# Mutations in a minibinder against CcmA

The target was CcmA from Sediminispirochaeta, an integral membrane protein involved in cell shape determination.

Target sequence, which may be one domain of the protein: MARQQNKRKASATATTLGPQTVLKGILRFSDSLTIKGVFDGEIEASGHLVVEKGSRVKADIKVSSAVVSGSVTGNILAEEKLEMDSNGQVFGNVRTRRLRIADGVLFEGTCEMIKDPSGVDVFSTRGEKLKKTVTSV

Starting binder sequence: SRRYNLEMNVEADGKPRTILASFDDDNGREGPVTIKGEDAEDLKASLSFKDDDTAVLDMDLNGNKIELEVPLSDLN

Here is the predicted structure of the unmutated complex.
Amino acid sequence: MARQQNKRKASATATTLGPQTVLKGILRFSDSLTIKGVFDGEIEASGHLVVEKGSRVKADIKVSSAVVSGSVTGNILAEEKLEMDSNGQVFGNVRTRRLRIADGVLFEGTCEMIKDPSGVDVFSTRGEKLKKTVTSV
Amino acid sequence: SRRYNLEMNVEADGKPRTILASFDDDNGREGPVTIKGEDAEDLKASLSFKDDDTAVLDMDLNGNKIELEVPLSDLN
């Protein structure tokens, strides 16, 4: 096929739920979603989730990748990558292939690394209280 | 009768929009969904019901397909 696989626009990363939005239920999406407000329930996607500073998410989360700068209570499965940025707060268990935790993050829960024979992932976390379980390859 | 409201402030493709769903028990459950903002016709949203207690908001925001399942008790 002569059809190129290059994307021709980047509009998928522009979807944001505003800070005044308060939602509850089961949220599913295909591309990328940024949450600035309040969400309670379940989040399931094949794409990328951003939990912005100031947002509050109480949910079990199953995504490909996520960046947490706000507050998450619940279990997070980020199959490819989970980043906890400064100001991030995570209460619950996490599972991911790659984990990055910035200084100042509050993480209380366990972490299970999805096995990856190509590398070794090592947790190093800071905050009030930390628990981790590392399964590295 | 009870009036149900759902308001979502979203930004898609750099443009802020408001998605509104509002309906009454007396007028049935097939509530129209209104999208306010610039180029609102680029976005699609519809409301349906999974059962007597659960609404489903299906959205297509510039190709990002988003589904929200919400209990009606949370829309009062």

Every gain, loss or lack of change described here, like every structure, was computed rather than measured.

## Step 1: Ile66Phe

Ile66, in the binder's sixth strand, lay against target Thr15 and Phe29. With phenylalanine in its place, the design was predicted to bind worse.

The ring reached the same residues, and new contacts appeared along the binder's first strand, including a salt bridge from Glu11 to target Lys36. However, binder Asn64 lost its hydrogen bond to the backbone of target Asp31, and binder Lys65 lost its backbone bonds to target Ser30. The bulkier side chain probably displaced this end of the strand. The starting design remained the running best.

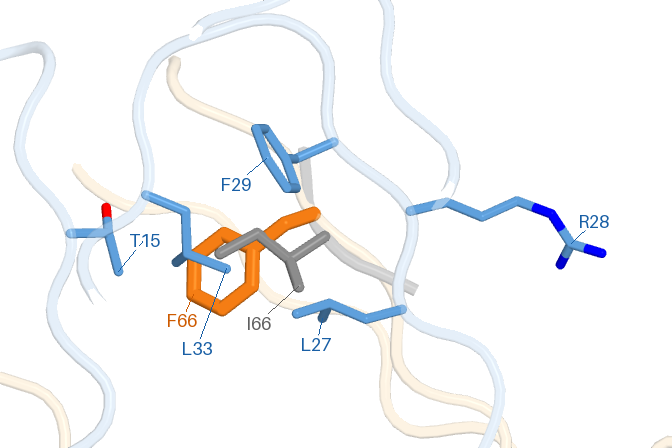
Ile66Phe, with the old side chain in gray, the new one in orange and target residues, including Thr15 and Phe29, in blue. In every panel, a dashed line is a polar contact in that particular model; some don't hold up in repeat predictions, and the text doesn't count them.

## Step 2: Leu68Val

Further along the sixth strand, Leu68 nestled against target Leu23 and Leu27. Shortening it to valine was predicted to impair binding.

Valine only grazed target Ile26 and Leu27 and no longer reached Leu23. Hydrophobic character alone was apparently insufficient without leucine's length, and the mutation was dropped.

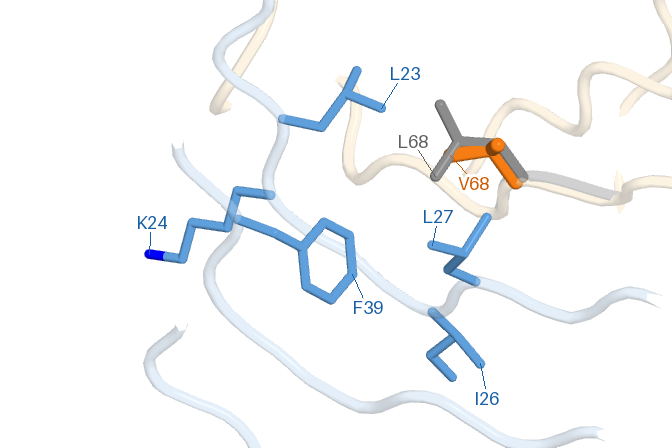
Leu68Val beside target Leu23, Ile26 and Leu27.

## Step 3: Asn64Asp

Binder Asn64, also in the sixth strand, hydrogen-bonded to target Thr15 and to the backbone of Asp31 and Ser32, while resting against Asp31. The aspartate variant was predicted to bind far worse.

The bond to Thr15 survived, but those to the target backbone disappeared, as did a bond from the binder's Lys65 backbone to target Ser30. A new contact between binder Leu61 and Thr15 did not compensate. Aspartate lacks the amide's hydrogen-bond donor and placed a negative charge near Asp31, which together probably explained the large penalty. Asn64 stayed.

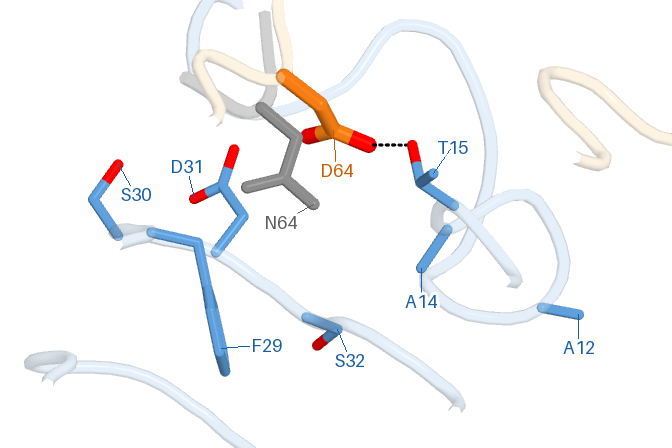
Asn64Asp among target Thr15, Ser30, Asp31 and Ser32.

## Step 4: Ser73Asp

Ser73 sat in a binder loop and had no consistent partner on the target. Changing it to aspartate left predicted binding about the same.

The aspartate found no partner either, so its charge was presumably too distant to matter. It was not carried forward.

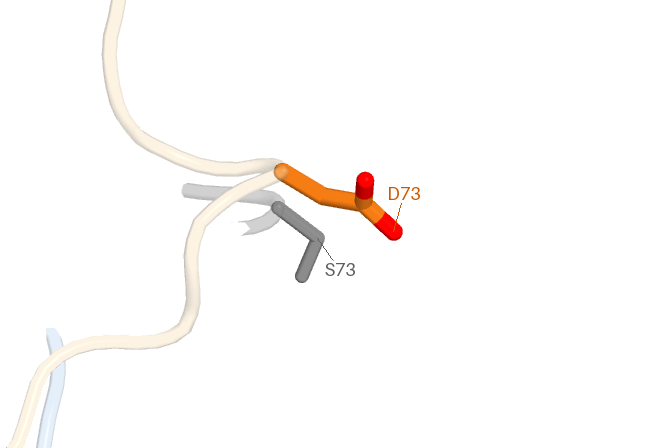
Ser73Asp, with no target residue near enough to be drawn.

## Step 5: Asn64Ser

Serine replaced binder Asn64, whose amide linked target Thr15 with the backbone of Asp31 and Ser32. This design was predicted to bind worse than the running best.

Serine made only glancing contact with target Thr13, Thr15 and Asp31. Binder Lys65 lost its bonds to target Ser30 and binder Ile66 lost target Phe29, although binder Met8 gained target Leu17. Serine was probably too short to reproduce the amide's bonds, while its lack of charge may explain why it cost less than aspartate. Asparagine was retained.

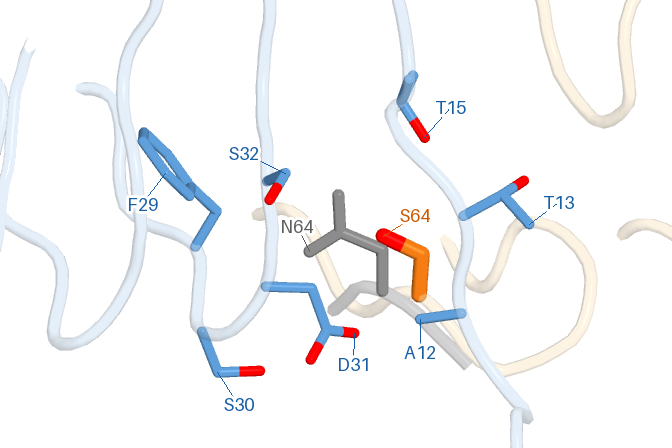
Asn64Ser near target Thr13, Thr15, Asp31 and Ser32.

## Step 6: Asp52Glu

Asp52, a binder loop residue away from the interface, was lengthened to glutamate. The mutation was predicted to have little effect on binding.

Glutamate kept the same charge and likewise stayed clear of the target, which plausibly accounted for the result. The running best did not change.

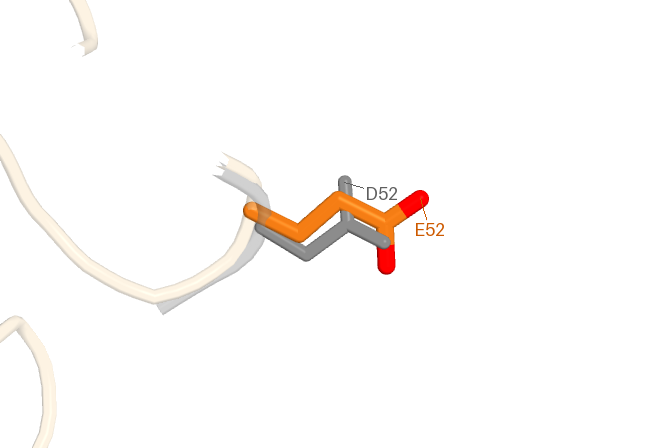
Asp52Glu, with no target residue within drawing range.

## Step 7: Leu68Glu

Binder Leu68, the partner of target Leu23 and Leu27, was exchanged for glutamate. This was predicted to impair binding severely.

The binder could no longer be placed reliably on the target, so there were no new contacts to interpret. A likely cause was the cost of burying a carboxylate against hydrophobic side chains. Together with the valine result, this suggested that the position needed both reach and nonpolar character. Leu68 was kept.

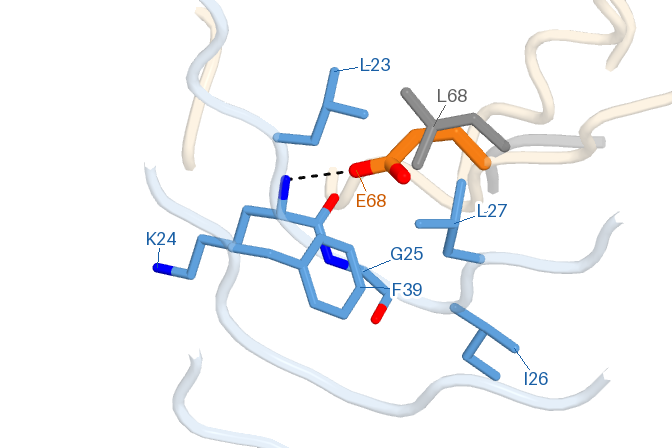
Leu68Glu with target Leu23, Leu27 and Phe39.

## Step 8: Glu69Asn

Glu69, in the binder's sixth strand, shared a backbone hydrogen bond with target Ile26, leaned on that residue and formed a salt bridge with target Arg28. With asparagine there, the binder was predicted to bind worse.

Asparagine preserved the interactions with Ile26 but not the salt bridge. The missing charge pair was the simplest explanation, and the starting design remained the running best.

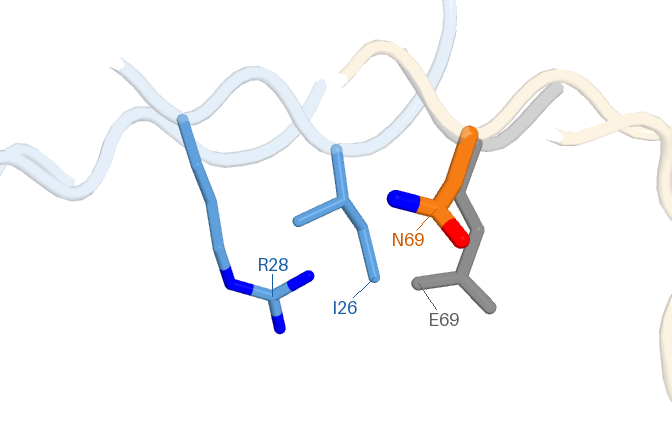
Glu69Asn opposite target Ile26 and Arg28.

## Step 9: Val70Thr

Near the end of the sixth strand, binder Val70 only brushed target Lys24 and Gly25. Threonine at this position was predicted to improve binding.

Thr70 made a hydrogen bond to the backbone of Lys24, and binder Asn64 picked up a contact with target Thr13. Threonine is close to valine in shape, so it probably satisfied a polar backbone group without needing extra room. The Val70Thr design became the running best.

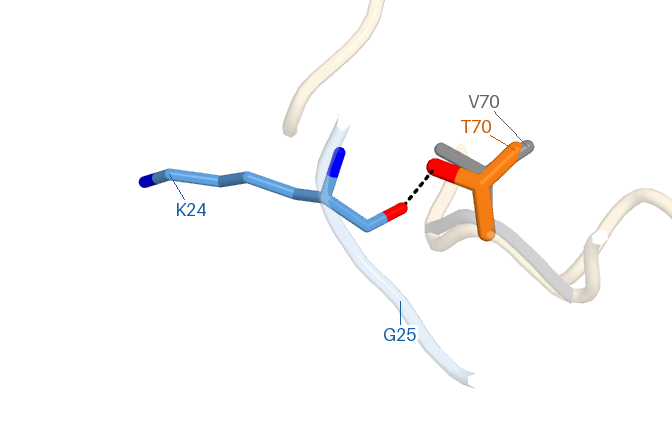
Val70Thr next to target Lys24 and Gly25.

## Step 10: Thr34Val

Thr34, in the binder's third strand, did not engage the target. The valine variant was predicted to bind about as well as the running best.

Valine also made no lasting contact. Exchanging a hydroxyl for a methyl group seemed unimportant away from the interface, and the mutation was set aside.

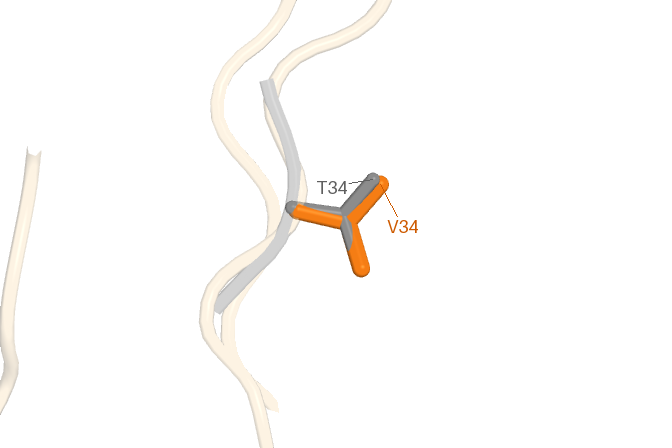
Thr34Val, with no target residue close enough to appear.

## Step 11: Lys65Val

Binder Lys65, whose backbone hydrogen-bonded to target Ser30 from the sixth strand, was changed to valine. Predicted binding was essentially unchanged.

Valine made the same bonds. This position probably contributed through its main chain, which a strand-compatible residue such as valine could present equally well. The running best kept lysine.

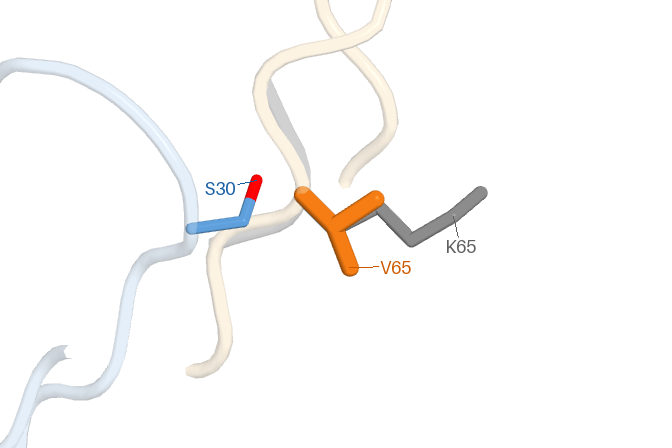
Lys65Val alongside target Ser30.

## Step 12: Asn62Leu

Asn62, in the binder loop before the sixth strand, had marginal contact with target Lys9 and Thr13. With leucine substituted, the design was predicted to bind better.

Leu62 had no persistent target partner, so the contacts did not explain the gain. An effect on the loop's conformation was possible but unproven. The mutation was carried forward, making Asn62Leu + Val70Thr the running best.

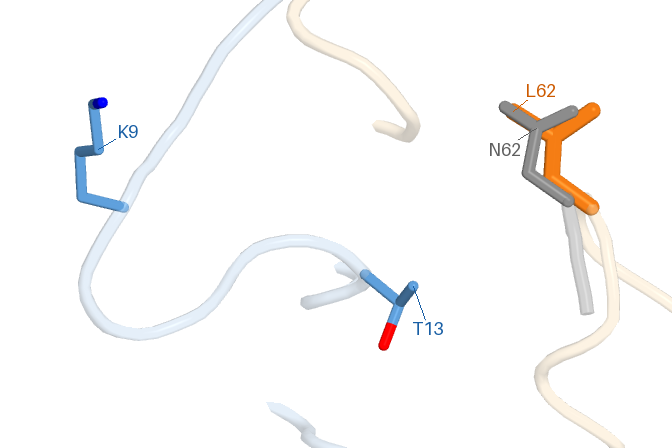
Asn62Leu with target Lys9 and Thr13.

## Step 13: Glu67His

In the middle of the sixth strand, binder Glu67 held target Arg28 through a backbone hydrogen bond and a salt bridge. Histidine was predicted to neither improve nor impair binding appreciably.

The backbone bond remained, while the salt bridge was lost, along with the contact between binder Ile66 and target Phe29. Binder Glu69 may have provided enough charge pairing for Arg28 on its own. Histidine was not adopted.

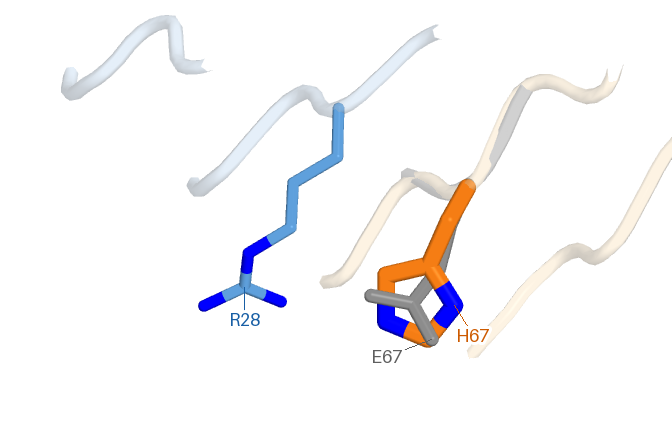
Glu67His facing target Arg28.

## Step 14: Thr70Phe

Phenylalanine replaced binder Thr70, which hydrogen-bonded to the backbone of target Lys24. The change was predicted to impair binding.

The bond vanished, and the ring merely skimmed target Lys24 and Gly25, as valine had. Both nonpolar residues thus fared worse than threonine, suggesting that the hydroxyl mattered more here than bulk. Thr70 stayed.

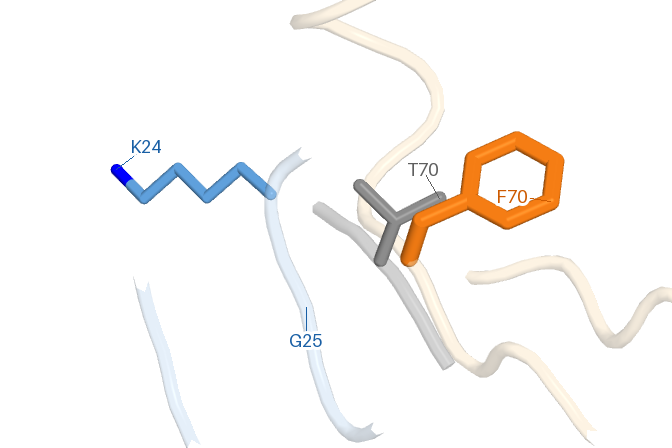
Thr70Phe beside target Lys24 and Gly25.

## Step 15: Asp74Phe

Asp74, in the binder's C-terminal loop, rested against target Lys24. The phenylalanine variant was predicted to bind better.

Phe74 spread across target Val22, Leu23 and Lys24, and binder Pro71 also settled against Lys24. The ring probably covered nonpolar surface that a short, charged side chain suited poorly. The running best became Asn62Leu + Val70Thr + Asp74Phe.

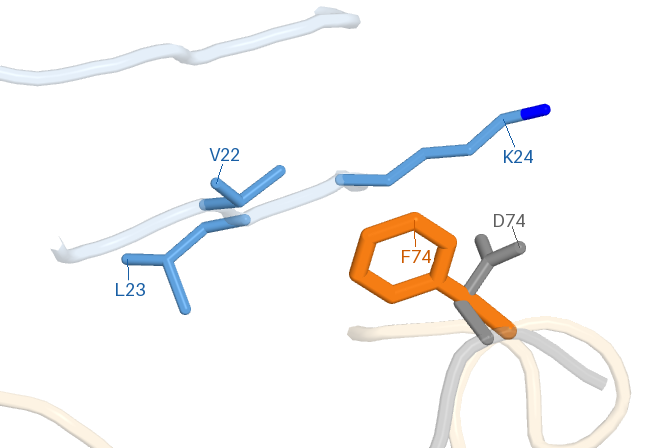
Asp74Phe near target Val22, Leu23 and Lys24.

## Step 16: Leu6Tyr

Leu6, in the binder's first strand, made only light contact with target Leu23. Replacing it with tyrosine was predicted to impair binding.

Tyrosine nevertheless lay against Leu23 and hydrogen-bonded to the backbone of target Val22, so the contacts did not account for the loss. The larger ring may have fitted the binder's own fold less well. Leucine was retained.

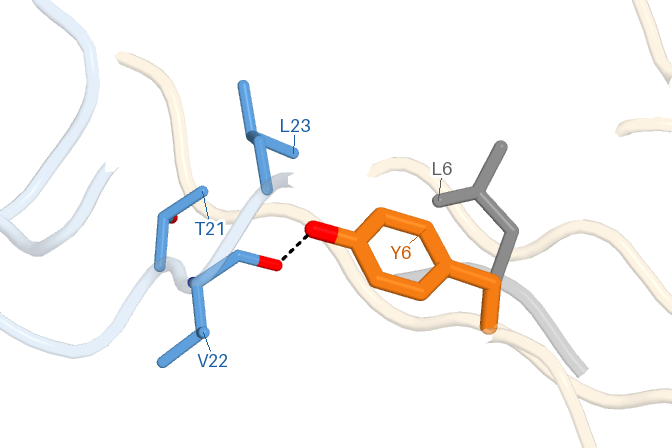
Leu6Tyr with target Thr21, Val22 and Leu23.

## Step 17: Glu67Gln

Binder Glu67, paired with target Arg28 by both backbone and charge, was changed to glutamine. The design was predicted to bind much like the running best.

Glutamine kept the backbone bond and replaced the salt bridge with a hydrogen bond to Arg28, while binder Asn64 gained a bond to target Ser30. As with histidine, the charge at this position appeared dispensable. The mutation was not carried forward.

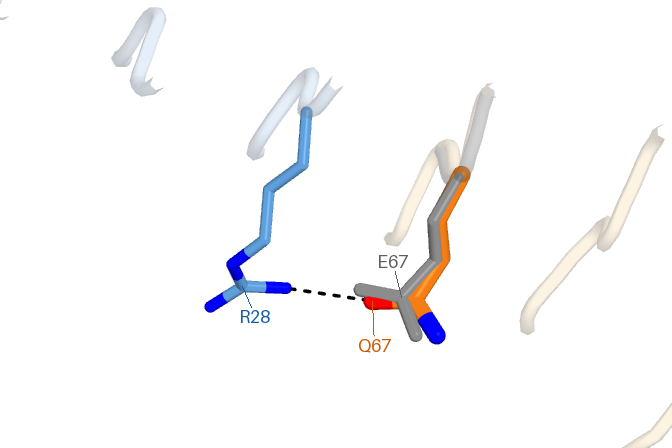
Glu67Gln opposite target Arg28.

## Asn62Leu + Val70Thr + Asp74Phe

The best design overall carried Asn62Leu + Val70Thr + Asp74Phe. It was predicted to bind far better than the starting design, and its interface was modelled with confidence.

Final binder sequence: SRRYNLEMNVEADGKPRTILASFDDDNGREGPVTIKGEDAEDLKASLSFKDDDTAVLDMDLLGNKIELETPLSFLN

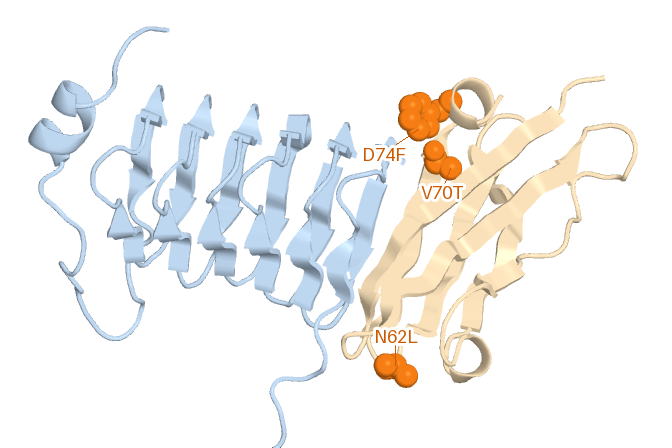
The whole final complex, with the target in pale blue, the binder in pale orange and the side chains of Asn62Leu + Val70Thr + Asp74Phe as orange spheres.

## What the predictions favored

The modelled interface rested on backbone pairing by the binder's first and sixth strands. Binder Asn9 and Glu11 paired with target Gly18 and Thr16, while binder Lys65, Glu67 and Glu69 paired with target Ser30, Arg28 and Ile26. Positions 65 and 67 tolerated the replacements tried, whereas position 69 favored glutamate over asparagine, probably for its salt bridge to Arg28.

The target's nonpolar surface favored hydrophobic side chains of suitable size: binder Ile66 against Thr15 and Phe29, Leu68 against Leu23 and Leu27, and Phe74 across Val22 to Lys24. Binder Met8, Leu61 and Pro71 added packing but were never varied. Leucine was also favored at binder position 62, for reasons the contacts left open.

Where the target offered backbone groups to side chains, the predictions favored neutral polar partners, namely binder Asn64 at Asp31 and Ser32 and binder Thr70 at Lys24. They most strongly disfavored a negative charge at binder position 64 or 68. They also disfavored shortening either residue, or introducing the aromatic side chains tried at positions 6, 66 and 70.